The target was a HepT-like ribonuclease domain-containing protein, possibly shown here as a single domain. The binder was an 82-residue minibinder.

Target: MKLAENILRFEKHLEGAIRLKDKNISDYLVYNTLAMECFQAVNALIEIGEYIVAKNKLGFPSSYREIFELLEESGFITKNEL

Starting design: MTEEERRELREDALDFLYDLADNAPSFRSFLRFIREQVPEVLAESGEGLSEEEAARRVFSSEIKYLQFFKGFAYALLEREEE

The predicted pose of the binder on its target:
């Protein structure tokens, strides 16, 4: 249900970061906007990871880091990166 | 890309993802994490990079690794739709 929405959010923010990375990042506004786009992309990826962990009953992560530890231990990241 | 190069990219991307997840709870922590990487890039380069160019390398690496996980997200979506 939410997987596709979070993939779209991830793409949106990642594309925003790509558009900004070649601009004048010494400009404070450009720098902070670029950082915010990357931050939002990471948070969308975390939500995608949370969905997969819950759907596949991989465990109960106590931190965002643990979400990806569970995905790596279960083989989801390596299996699905072909 | 060779199998060894693909394995190294995956390992680097996972290390990066773990660091971001540790710093993703707030934008303030995320910004601090980014700023702390700039001196490391400057020291590592030994080439007299400007601070702007070092920061650009930090953001470019972040984007490269997030692009890697975009493929992971699409593979998951395809599995959902089956």
């Amino acid at each position: 249900m939410k997987l596709a929405e979070n993939i779209l959010r991830f793409e949106k923010h990642l594309e925003g970061a790509i558009r900004l990375k070649d601009k004048n990042i010494s400009d404070y506004l450009v720098y902070n906007t670029l950082a915010m786009e990357c931050f939002q992309a990471v948070n969308a990826l975390i939500e995608i990871g949370e969905y997969i962990v819950a759907k596949n009953k991989l465990g109960f992560p106590s931190s965002y880091r643990e979400i990806f530890e569970l995905l790596e231990e279960s083989g989801f990241i390596t299996k699905n990166e072909l | 890309m060779t199998e060894e190069e693909r394995r190294e990219l995956r390992e680097d991307a996972l290390d990066f993802l773990y660091d971001l997840a540790d710093n993703a709870p707030s934008f303030r922590s995320f910004l601090r994490f980014i700023r702390e990487q700039v001196p490391e890039v400057l020291a590592e380069s030994g080439e007299g990079l400007s601070e702007e160019e070092a920061a650009r390398r930090v953001f470019s690496s972040e984007i490269k690794y997030l692009q890697f996980f975009k493929g992971f997200a699409y593979a998951l979506l395809e599995r959902e739709e089956e």

The site posed a mixed chemical problem. Target helices offered a greasy surface, including Ile7, Phe10, Val42, Phe68 and Ile77, but charged residues such as Glu11, Lys55, Arg65 and Glu72 lay among them. A binder had to cover the first and answer the second. Its own helices 1 and 3 did most of this work, with helix 2 and a loop adding contacts near the target's Phe39. Each mutant below was compared with the parent, the best design so far. All structures and binding changes here are a model's predictions; none was observed in an experiment.

## Trial 1: position 27

The substitution was p.Phe27Pro, in the loop after helix 1. Against the target, this mutant was predicted to perform on a par with the parent, which stayed unchanged. Phe27 had lain against the target's Ala35, Met36 and Phe39; Pro27 kept the last two. The binder's Phe30 picked up Ala35, and its Leu31 reached Met36. These neighboring contacts may have offset the smaller side chain.

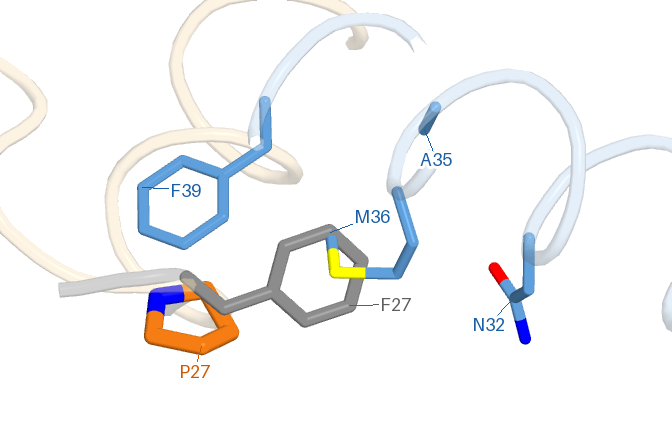
p.Phe27Pro, with the old side chain in gray, the new one in orange and the target's Asn32, Ala35, Met36 and Phe39 in blue. Here and below, any dashes link polar atoms that lie close in one sampled model; a bond that most other predictions lack is treated as absent in the text.

## Trial 2: positions 27, 59 and 80

This mutant combined p.Phe27Ile in the loop with p.Phe59Leu and p.Glu80Val in helix 3. Given these substitutions, the model expected greatly diminished binding, and the parent was kept. Ile27 and Leu59 each lost contact with the target's Ala35. Glu80 had formed a salt bridge with the target's Lys55 and a hydrogen bond with its Tyr51; Val80 made neither, touching Leu3 and Ile52 instead. Lost bulk and lost charge pairing could both have hurt, but the combination cannot separate them.

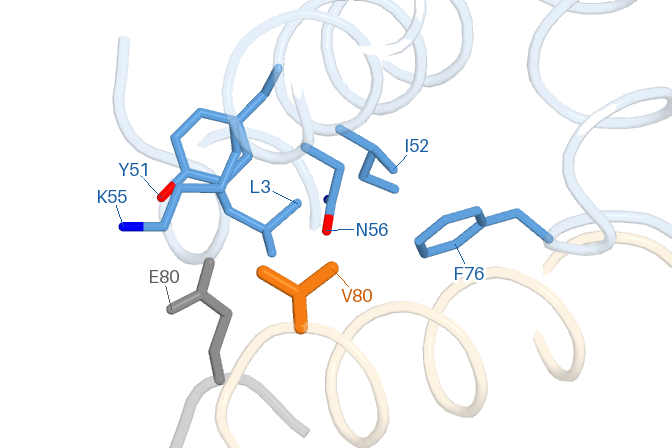
p.Glu80Val beside the target's Leu3, Tyr51, Ile52, Lys55, Asn56 and Phe76.

## Trial 3: positions 10, 25 and 63

The substitutions were p.Arg10Leu in helix 1, p.Pro25Lys in the loop and p.Ile63Val in helix 3. The mutant was flagged for much lower predicted affinity, so the parent stood. In the parent, Arg10 touched the target's Thr78, Pro25 its Tyr64, and Ile63 its Ala17, Ile18 and Lys21. The model could not place the mutant reliably against the target, so there were no new contacts to explain the drop or assign blame.

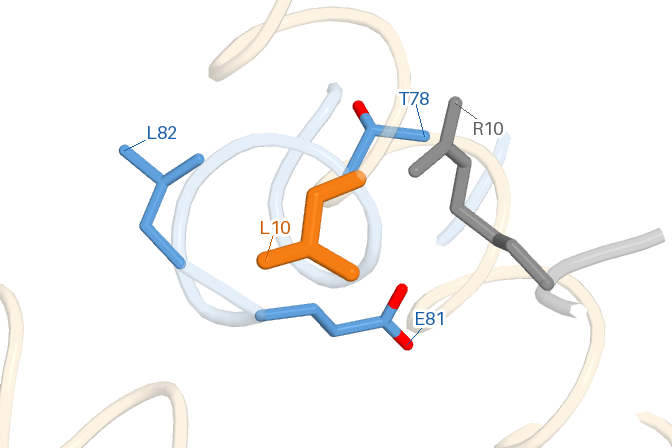
p.Arg10Leu, with the mutant laid onto the earlier design's pose, near the target's Thr78, Glu81 and Leu82.

## Trial 4: position 71

Here p.Gly71His changed helix 3. By prediction, the mutant should have bound the target just as the parent did, and it was not carried forward. Neither Gly71 nor His71 made a steady contact with the target. The likeliest reading is that this position had little part in the interface.

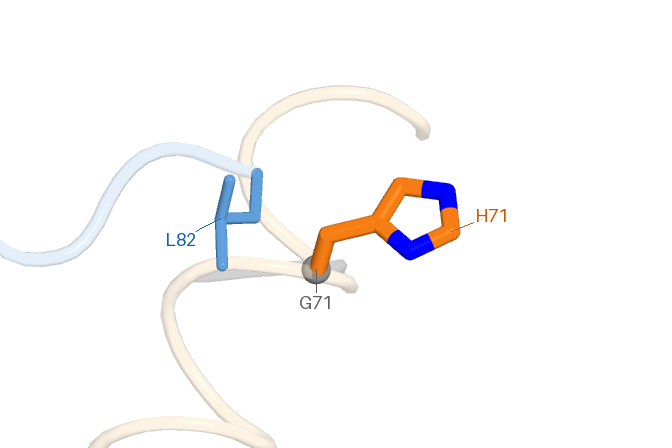
p.Gly71His, with the target's Leu82 nearby.

## Trial 5: position 18

The substitution was p.Tyr18Lys in helix 1. On this change, predicted binding improved, and Lys18 was carried forward in a new parent. Tyr18 had touched the target's Arg65, Phe68 and Glu69, with side-chain hydrogen bonds to the backbone of Phe68 and to Glu72. Lys18 kept the three contacts, formed a salt bridge with Glu72, and made a hydrogen bond to Arg65 through its own backbone. The binder's Arg10 also gained a salt bridge with the target's Glu81. Positive charge probably suited this acidic patch.

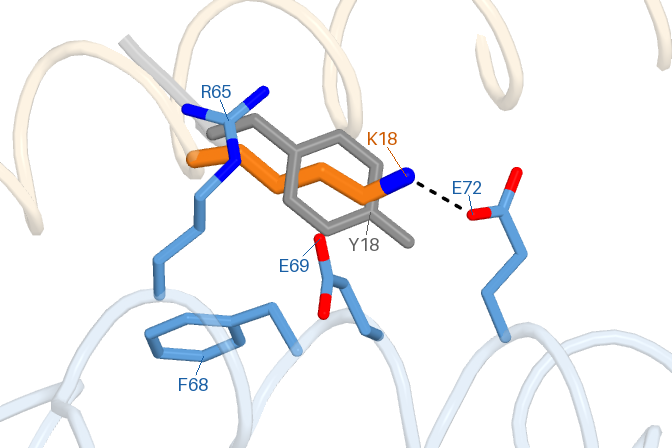
p.Tyr18Lys beside the target's Arg65, Phe68, Glu69 and Glu72.

## Trial 6: positions 14, 77 and 80

The new parent received p.Leu14Thr in helix 1, with p.Leu77Tyr and p.Glu80Leu in helix 3. This mutant was predicted to perform about as well as its parent, which remained in place. Thr14 kept the target's Glu72 but lost Ile77. Tyr77 kept Ile7 and added Ala4. Leu80 gave up the Lys55 salt bridge and the Tyr51 hydrogen bond, yet still touched Lys55. Elsewhere, the binder's Lys70 gained a salt bridge with the target's Glu15. Gains and losses may have balanced.

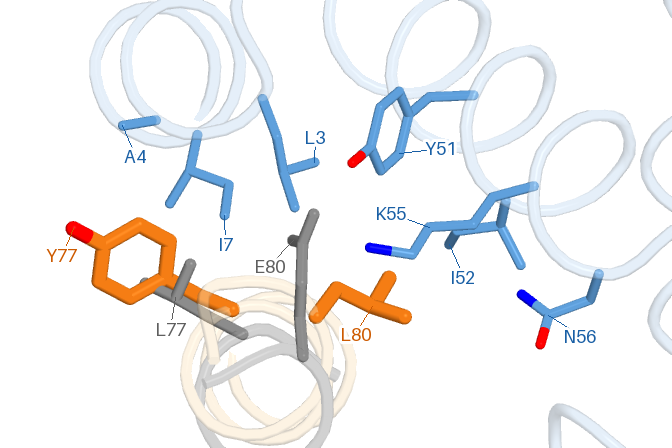
p.Glu80Leu and p.Leu77Tyr near the target's Leu3, Ala4, Ile7, Tyr51, Ile52, Lys55 and Asn56.

## Trial 7: positions 20, 30 and 76

The substitutions were p.Leu20Ile in helix 1, p.Phe30Ala in helix 2 and p.Leu76Gln in helix 3. Given these, the model expected essentially unaltered binding, and none was adopted. Ile20 still met the target's Val42. Ala30 kept Phe39 but lost Cys38 and Val42, while Gln76 kept Ile52 and Phe76 but lost Asn80. The binder's Ile34 gained Ala35, and its Lys70 gained Phe10, which perhaps softened the loss of the aromatic ring.

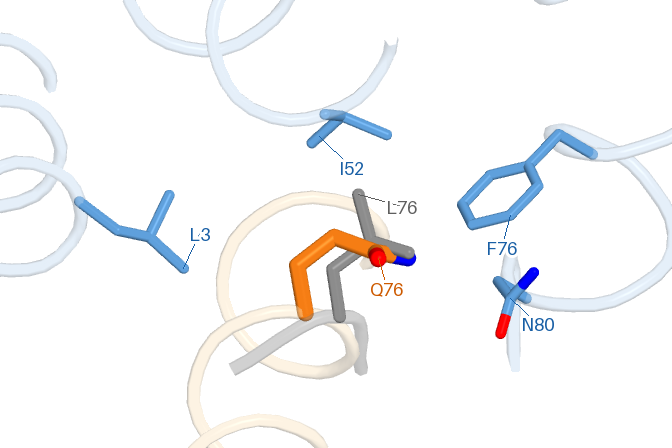
p.Leu76Gln beside the target's Leu3, Ile52, Phe76 and Asn80.

## Trial 8: positions 17, 56 and 80

This mutant carried p.Leu17Ile in helix 1, with p.Arg56Asn and p.Glu80Asp in helix 3. Its predicted affinity was flagged as flat, and the parent was retained. Ile17 kept the target's Leu45 and Phe68 and added Val42. Asn56 lost the side-chain hydrogen bonds that Arg56 had made to the backbone of Lys21 and Lys23. Asp80 kept the salt bridge with Lys55 but lost Leu3 and Tyr51. Asp80's retained negative charge may have helped hold the balance.

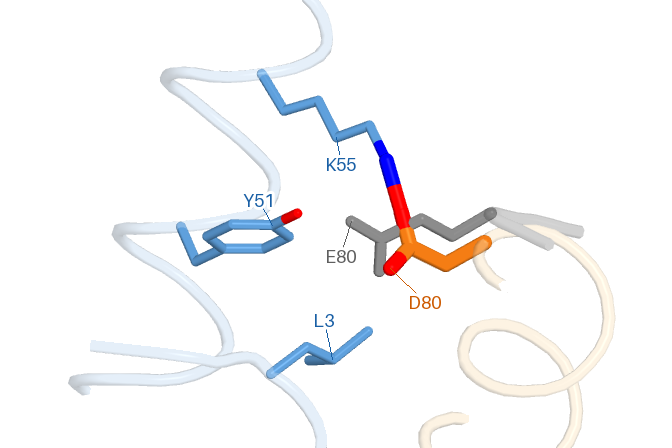
p.Glu80Asp beside the target's Leu3, Tyr51 and Lys55.

## Trial 9: positions 21, 26 and 72

The substitutions were p.Ala21Ile in helix 1, p.Ser26Trp in the loop and p.Phe72His in helix 3. The model predicted that this mutant should bind the target far less avidly than the parent, which was kept. Ile21 held the same target contacts as Ala21: Ile46, Tyr64 and Phe68. Position 26 only grazed Phe39 in either form. His72 kept Ile77 but lost Phe76 and Asn80. The more polar His72 is one plausible contributor, though not an isolated one.

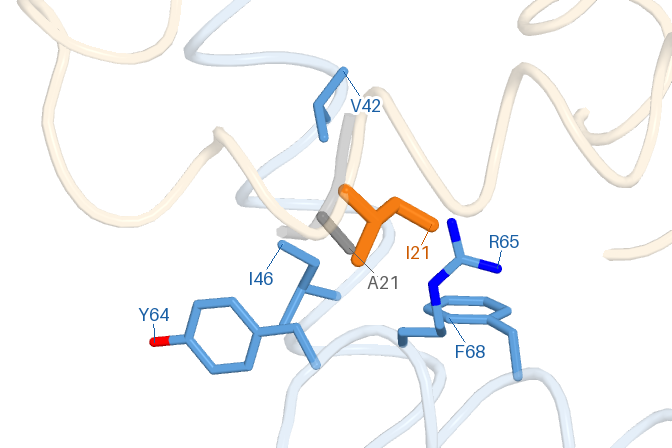
p.Ala21Ile near the target's Val42, Ile46, Tyr64, Arg65 and Phe68.

## Trial 10: positions 8, 21 and 75

Here p.Glu8Arg and p.Ala21Leu in helix 1 were joined by p.Ala75Leu in helix 3. With these substitutions, predicted binding improved, and all three joined Lys18 in a new parent. Position 8 had no steady target contact before or after. Leu21 kept the target's Ile46, Tyr64 and Phe68 and added Arg65. Leu75 kept Leu82 and added Asn80 and Glu81. Larger nonpolar side chains may have covered more of the surface, but the credit belongs to the set.

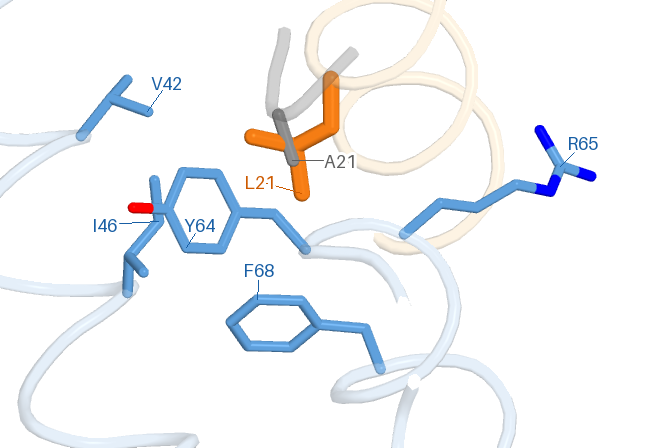
p.Ala21Leu near the target's Val42, Ile46, Tyr64, Arg65 and Phe68.

## Trial 11: positions 17, 62 and 72

The substitutions were p.Leu17Ala in helix 1, with p.Glu62Ile and p.Phe72Trp in helix 3. Against the target, the mutant was predicted to perform on a par with the parent, which did not change. Ala17 lost the target's Leu45 but kept Phe68. Ile62 made a new contact with Cys38. Trp72 kept Ile77 and gained Leu71, while losing Phe76 and Asn80. The added nonpolar contacts may have made up for the trimmed Leu17.

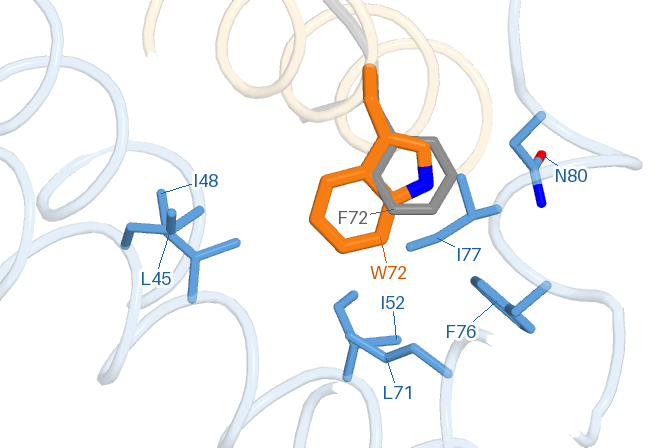
p.Phe72Trp among the target's Leu45, Ile48, Ile52, Leu71, Phe76, Ile77 and Asn80.

## Trial 12: positions 27, 67 and 77

This mutant combined p.Phe27Gln in the loop with p.Gln67Leu and p.Leu77Tyr in helix 3. The model expected far weaker binding, and the parent stood. Gln27 kept the target's Phe39 but lost Ala35 and Met36. Leu67 made only marginal contact with Leu14 and Ile18. Tyr77 kept Ile7 but lost Leu3 and Ala4. A polar side chain in the greasy pocket around position 27 may have contributed, but no substitution was tested alone.

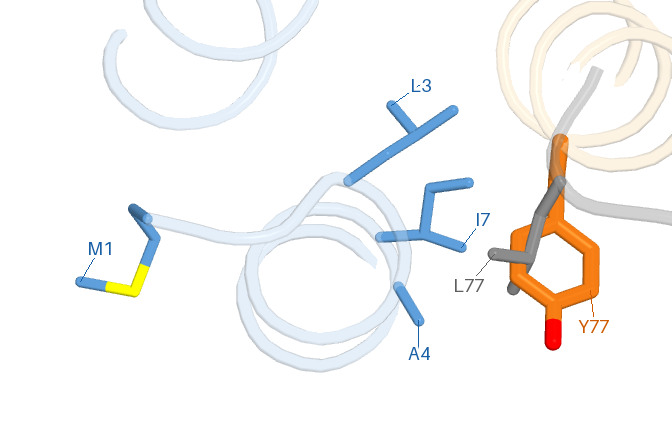
p.Leu77Tyr beside the target's Met1, Leu3, Ala4 and Ile7.

## Trial 13: positions 16, 76 and 80

The substitutions were p.Phe16Trp in helix 1, with p.Leu76Met and p.Glu80Leu in helix 3. The mutant was flagged for higher predicted affinity, and all three changes entered a new parent. Trp16 made only slight contact with the target's Val42. Met76 kept Ile52, Phe76 and Asn80. Leu80 lost the salt bridge with Lys55 and the hydrogen bond with Tyr51, but still touched Lys55. The binder's Phe68 gained Ile77, and its Phe72 gained Ile52. These nonpolar gains may have outweighed the lost polar pairing.

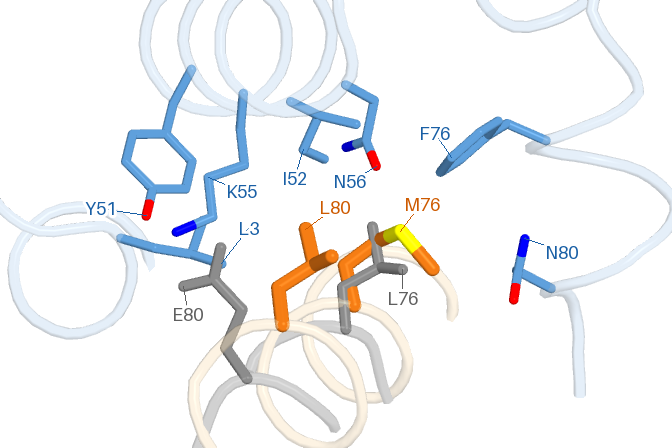
p.Leu76Met and p.Glu80Leu near the target's Leu3, Tyr51, Ile52, Lys55, Asn56, Phe76 and Asn80.

## Trial 14: position 18

The substitution was p.Lys18Gln in helix 1. By prediction, this mutant should have bound the target much less avidly than the parent, and Lys18 was retained. Gln18 still touched the target's Arg65, and its side chain formed hydrogen bonds to the backbone of Tyr64 and Arg65, but the salt bridge with Glu72 was gone. The binder's Arg10 took up that salt bridge and left Ile77, Thr78 and Glu81. Losing Lys18's positive charge probably mattered.

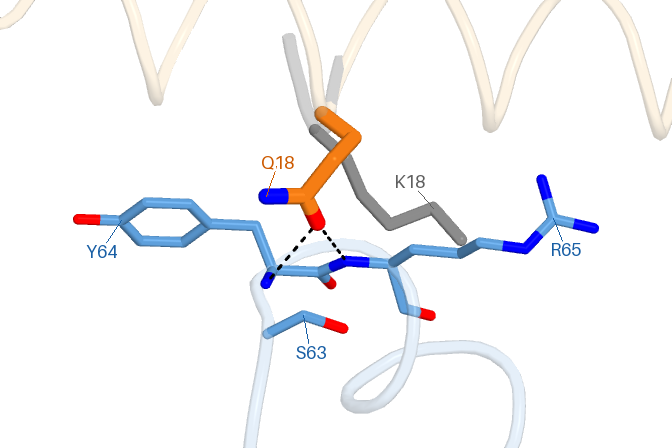
p.Lys18Gln, with the old binder laid onto the new pose, near the target's Ser63, Tyr64 and Arg65.

## Trial 15: position 52

Here p.Glu52Gln changed helix 3. On this substitution, predicted binding was essentially unaffected, and the parent was kept. Both side chains lay against the target's Ile25. Glu52 had a hydrogen bond with Ser26, whereas Gln52 had one with Asn24. One polar contact seems to have replaced another, with no evident need for negative charge.

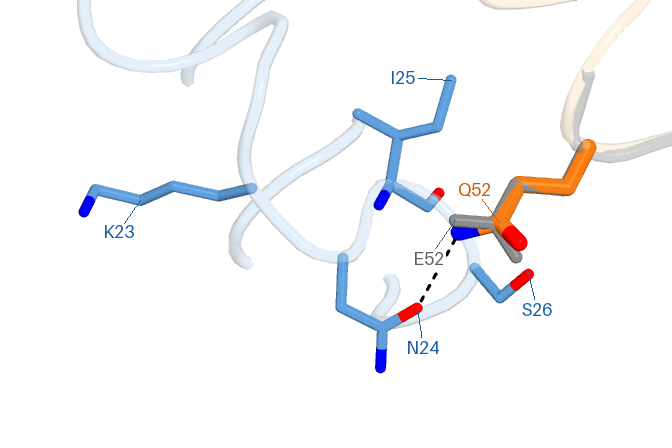
p.Glu52Gln beside the target's Lys23, Asn24, Ile25 and Ser26.

## Trial 16: position 74

The substitution was p.Tyr74Arg in helix 3. This mutant was predicted to perform about as well as the parent, and Tyr74 remained. Both residues touched the target's Ile7. Tyr74's hydrogen bond with Glu11 gave way to a salt bridge from Arg74. Either kind of polar partner apparently satisfied Glu11.

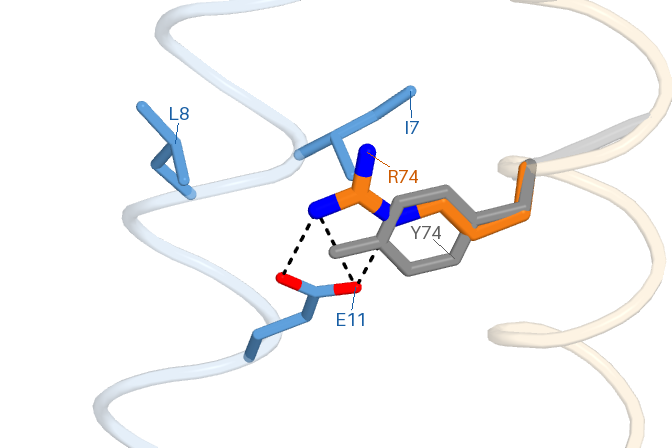
p.Tyr74Arg beside the target's Ile7, Leu8 and Glu11.

## Trial 17: position 25

The substitution was p.Pro25Gly in the loop. Given this change, the model expected practically unaltered binding, and it was not adopted. Pro25 had only brushed the target's Phe39; Gly25 had no steady target contact. With so little contact to lose, a small effect was unsurprising.

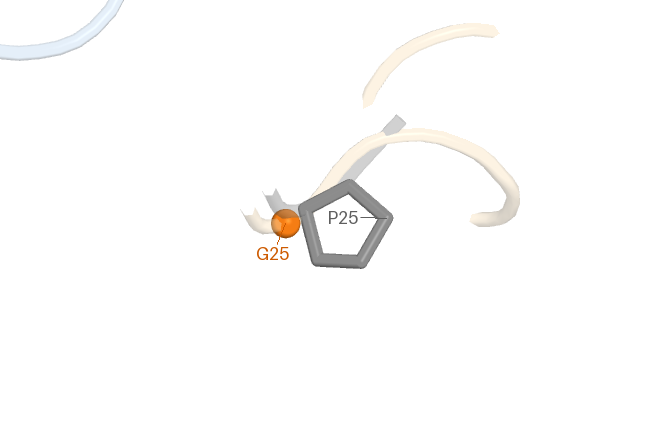
p.Pro25Gly in the loop, with no target residue close enough to be drawn.

## Trial 18: positions 14, 52 and 77

The substitutions were p.Leu14Thr in helix 1, with p.Glu52Ala and p.Leu77Tyr in helix 3. Predicted affinity was flagged as about level, and the parent stayed as it was. Thr14 held the target's Glu72 and Ile77 only weakly, and Ala52 lost the hydrogen bond with Ser26. Tyr77 kept Leu3, Ala4 and Ile7. The binder's Phe72 gained Phe76, which may have offset some of the loss.

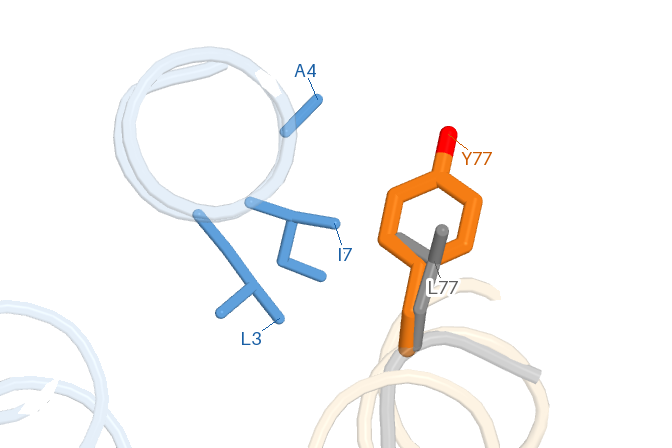
p.Leu77Tyr beside the target's Leu3, Ala4 and Ile7.

## The final design

The best design was the mutant from trial 13. It carried p.Glu8Arg, p.Phe16Trp, p.Tyr18Lys, p.Ala21Leu, p.Ala75Leu, p.Leu76Met and p.Glu80Leu, and was predicted to bind far better than the start.

Final design: MTEEERRRLREDALDWLKDLLDNAPSFRSFLRFIREQVPEVLAESGEGLSEEEAARRVFSSEIKYLQFFKGFAYLMLERLEE

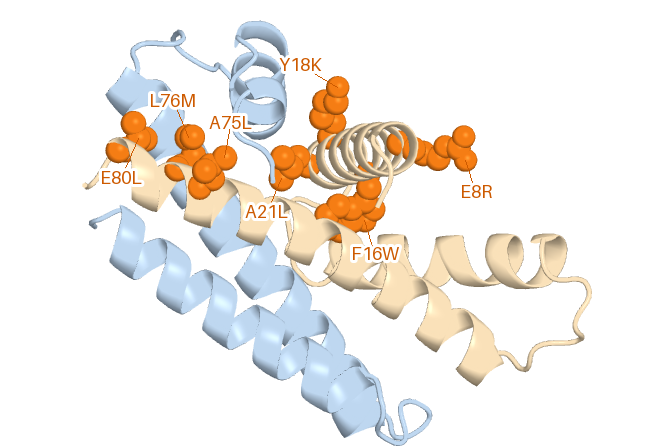
The whole final complex, with the target in pale blue, the binder in pale orange and the side chains that differ from the start as orange spheres.

## What this target wants from a binder

The clearest lesson concerned position 18. The predictions favored Lys over both Tyr and Gln, each comparison made by a single substitution. A positive side chain there could pair with the target's Glu72.

Around that charge, the predictions favored a broad nonpolar surface. Leu21, Leu75 and Met76 all arrived in improved sets, though none was proven alone. Ile21 appeared in a set that fared far worse, so bulk at position 21 was not a guarantee. At position 72, Trp was tolerated in company, whereas His appeared in a much weaker set; an aromatic, largely nonpolar residue looked the safer choice.

At position 27, Pro alone was tolerated, but Ile and Gln belonged to sets that fell sharply. Keeping Phe or Pro was the cautious option. Position 80 did not require its original negative charge: Leu was part of an improved set and Asp of a neutral one, while Val occurred in a poor one.

Several sites were forgiving. Position 74 accepted Tyr or Arg opposite the target's Glu11, position 52 accepted Gln alone, and position 25 accepted Gly. Position 25 became Lys, and position 10 lost its positive charge, only in a set that fared far worse, so both changes remain doubtful rather than excluded. Overall, the predictions favored covering the greasy helices, keeping Lys18 near Glu72, and avoiding polar replacements where the binder's aromatic side chains met nonpolar target residues.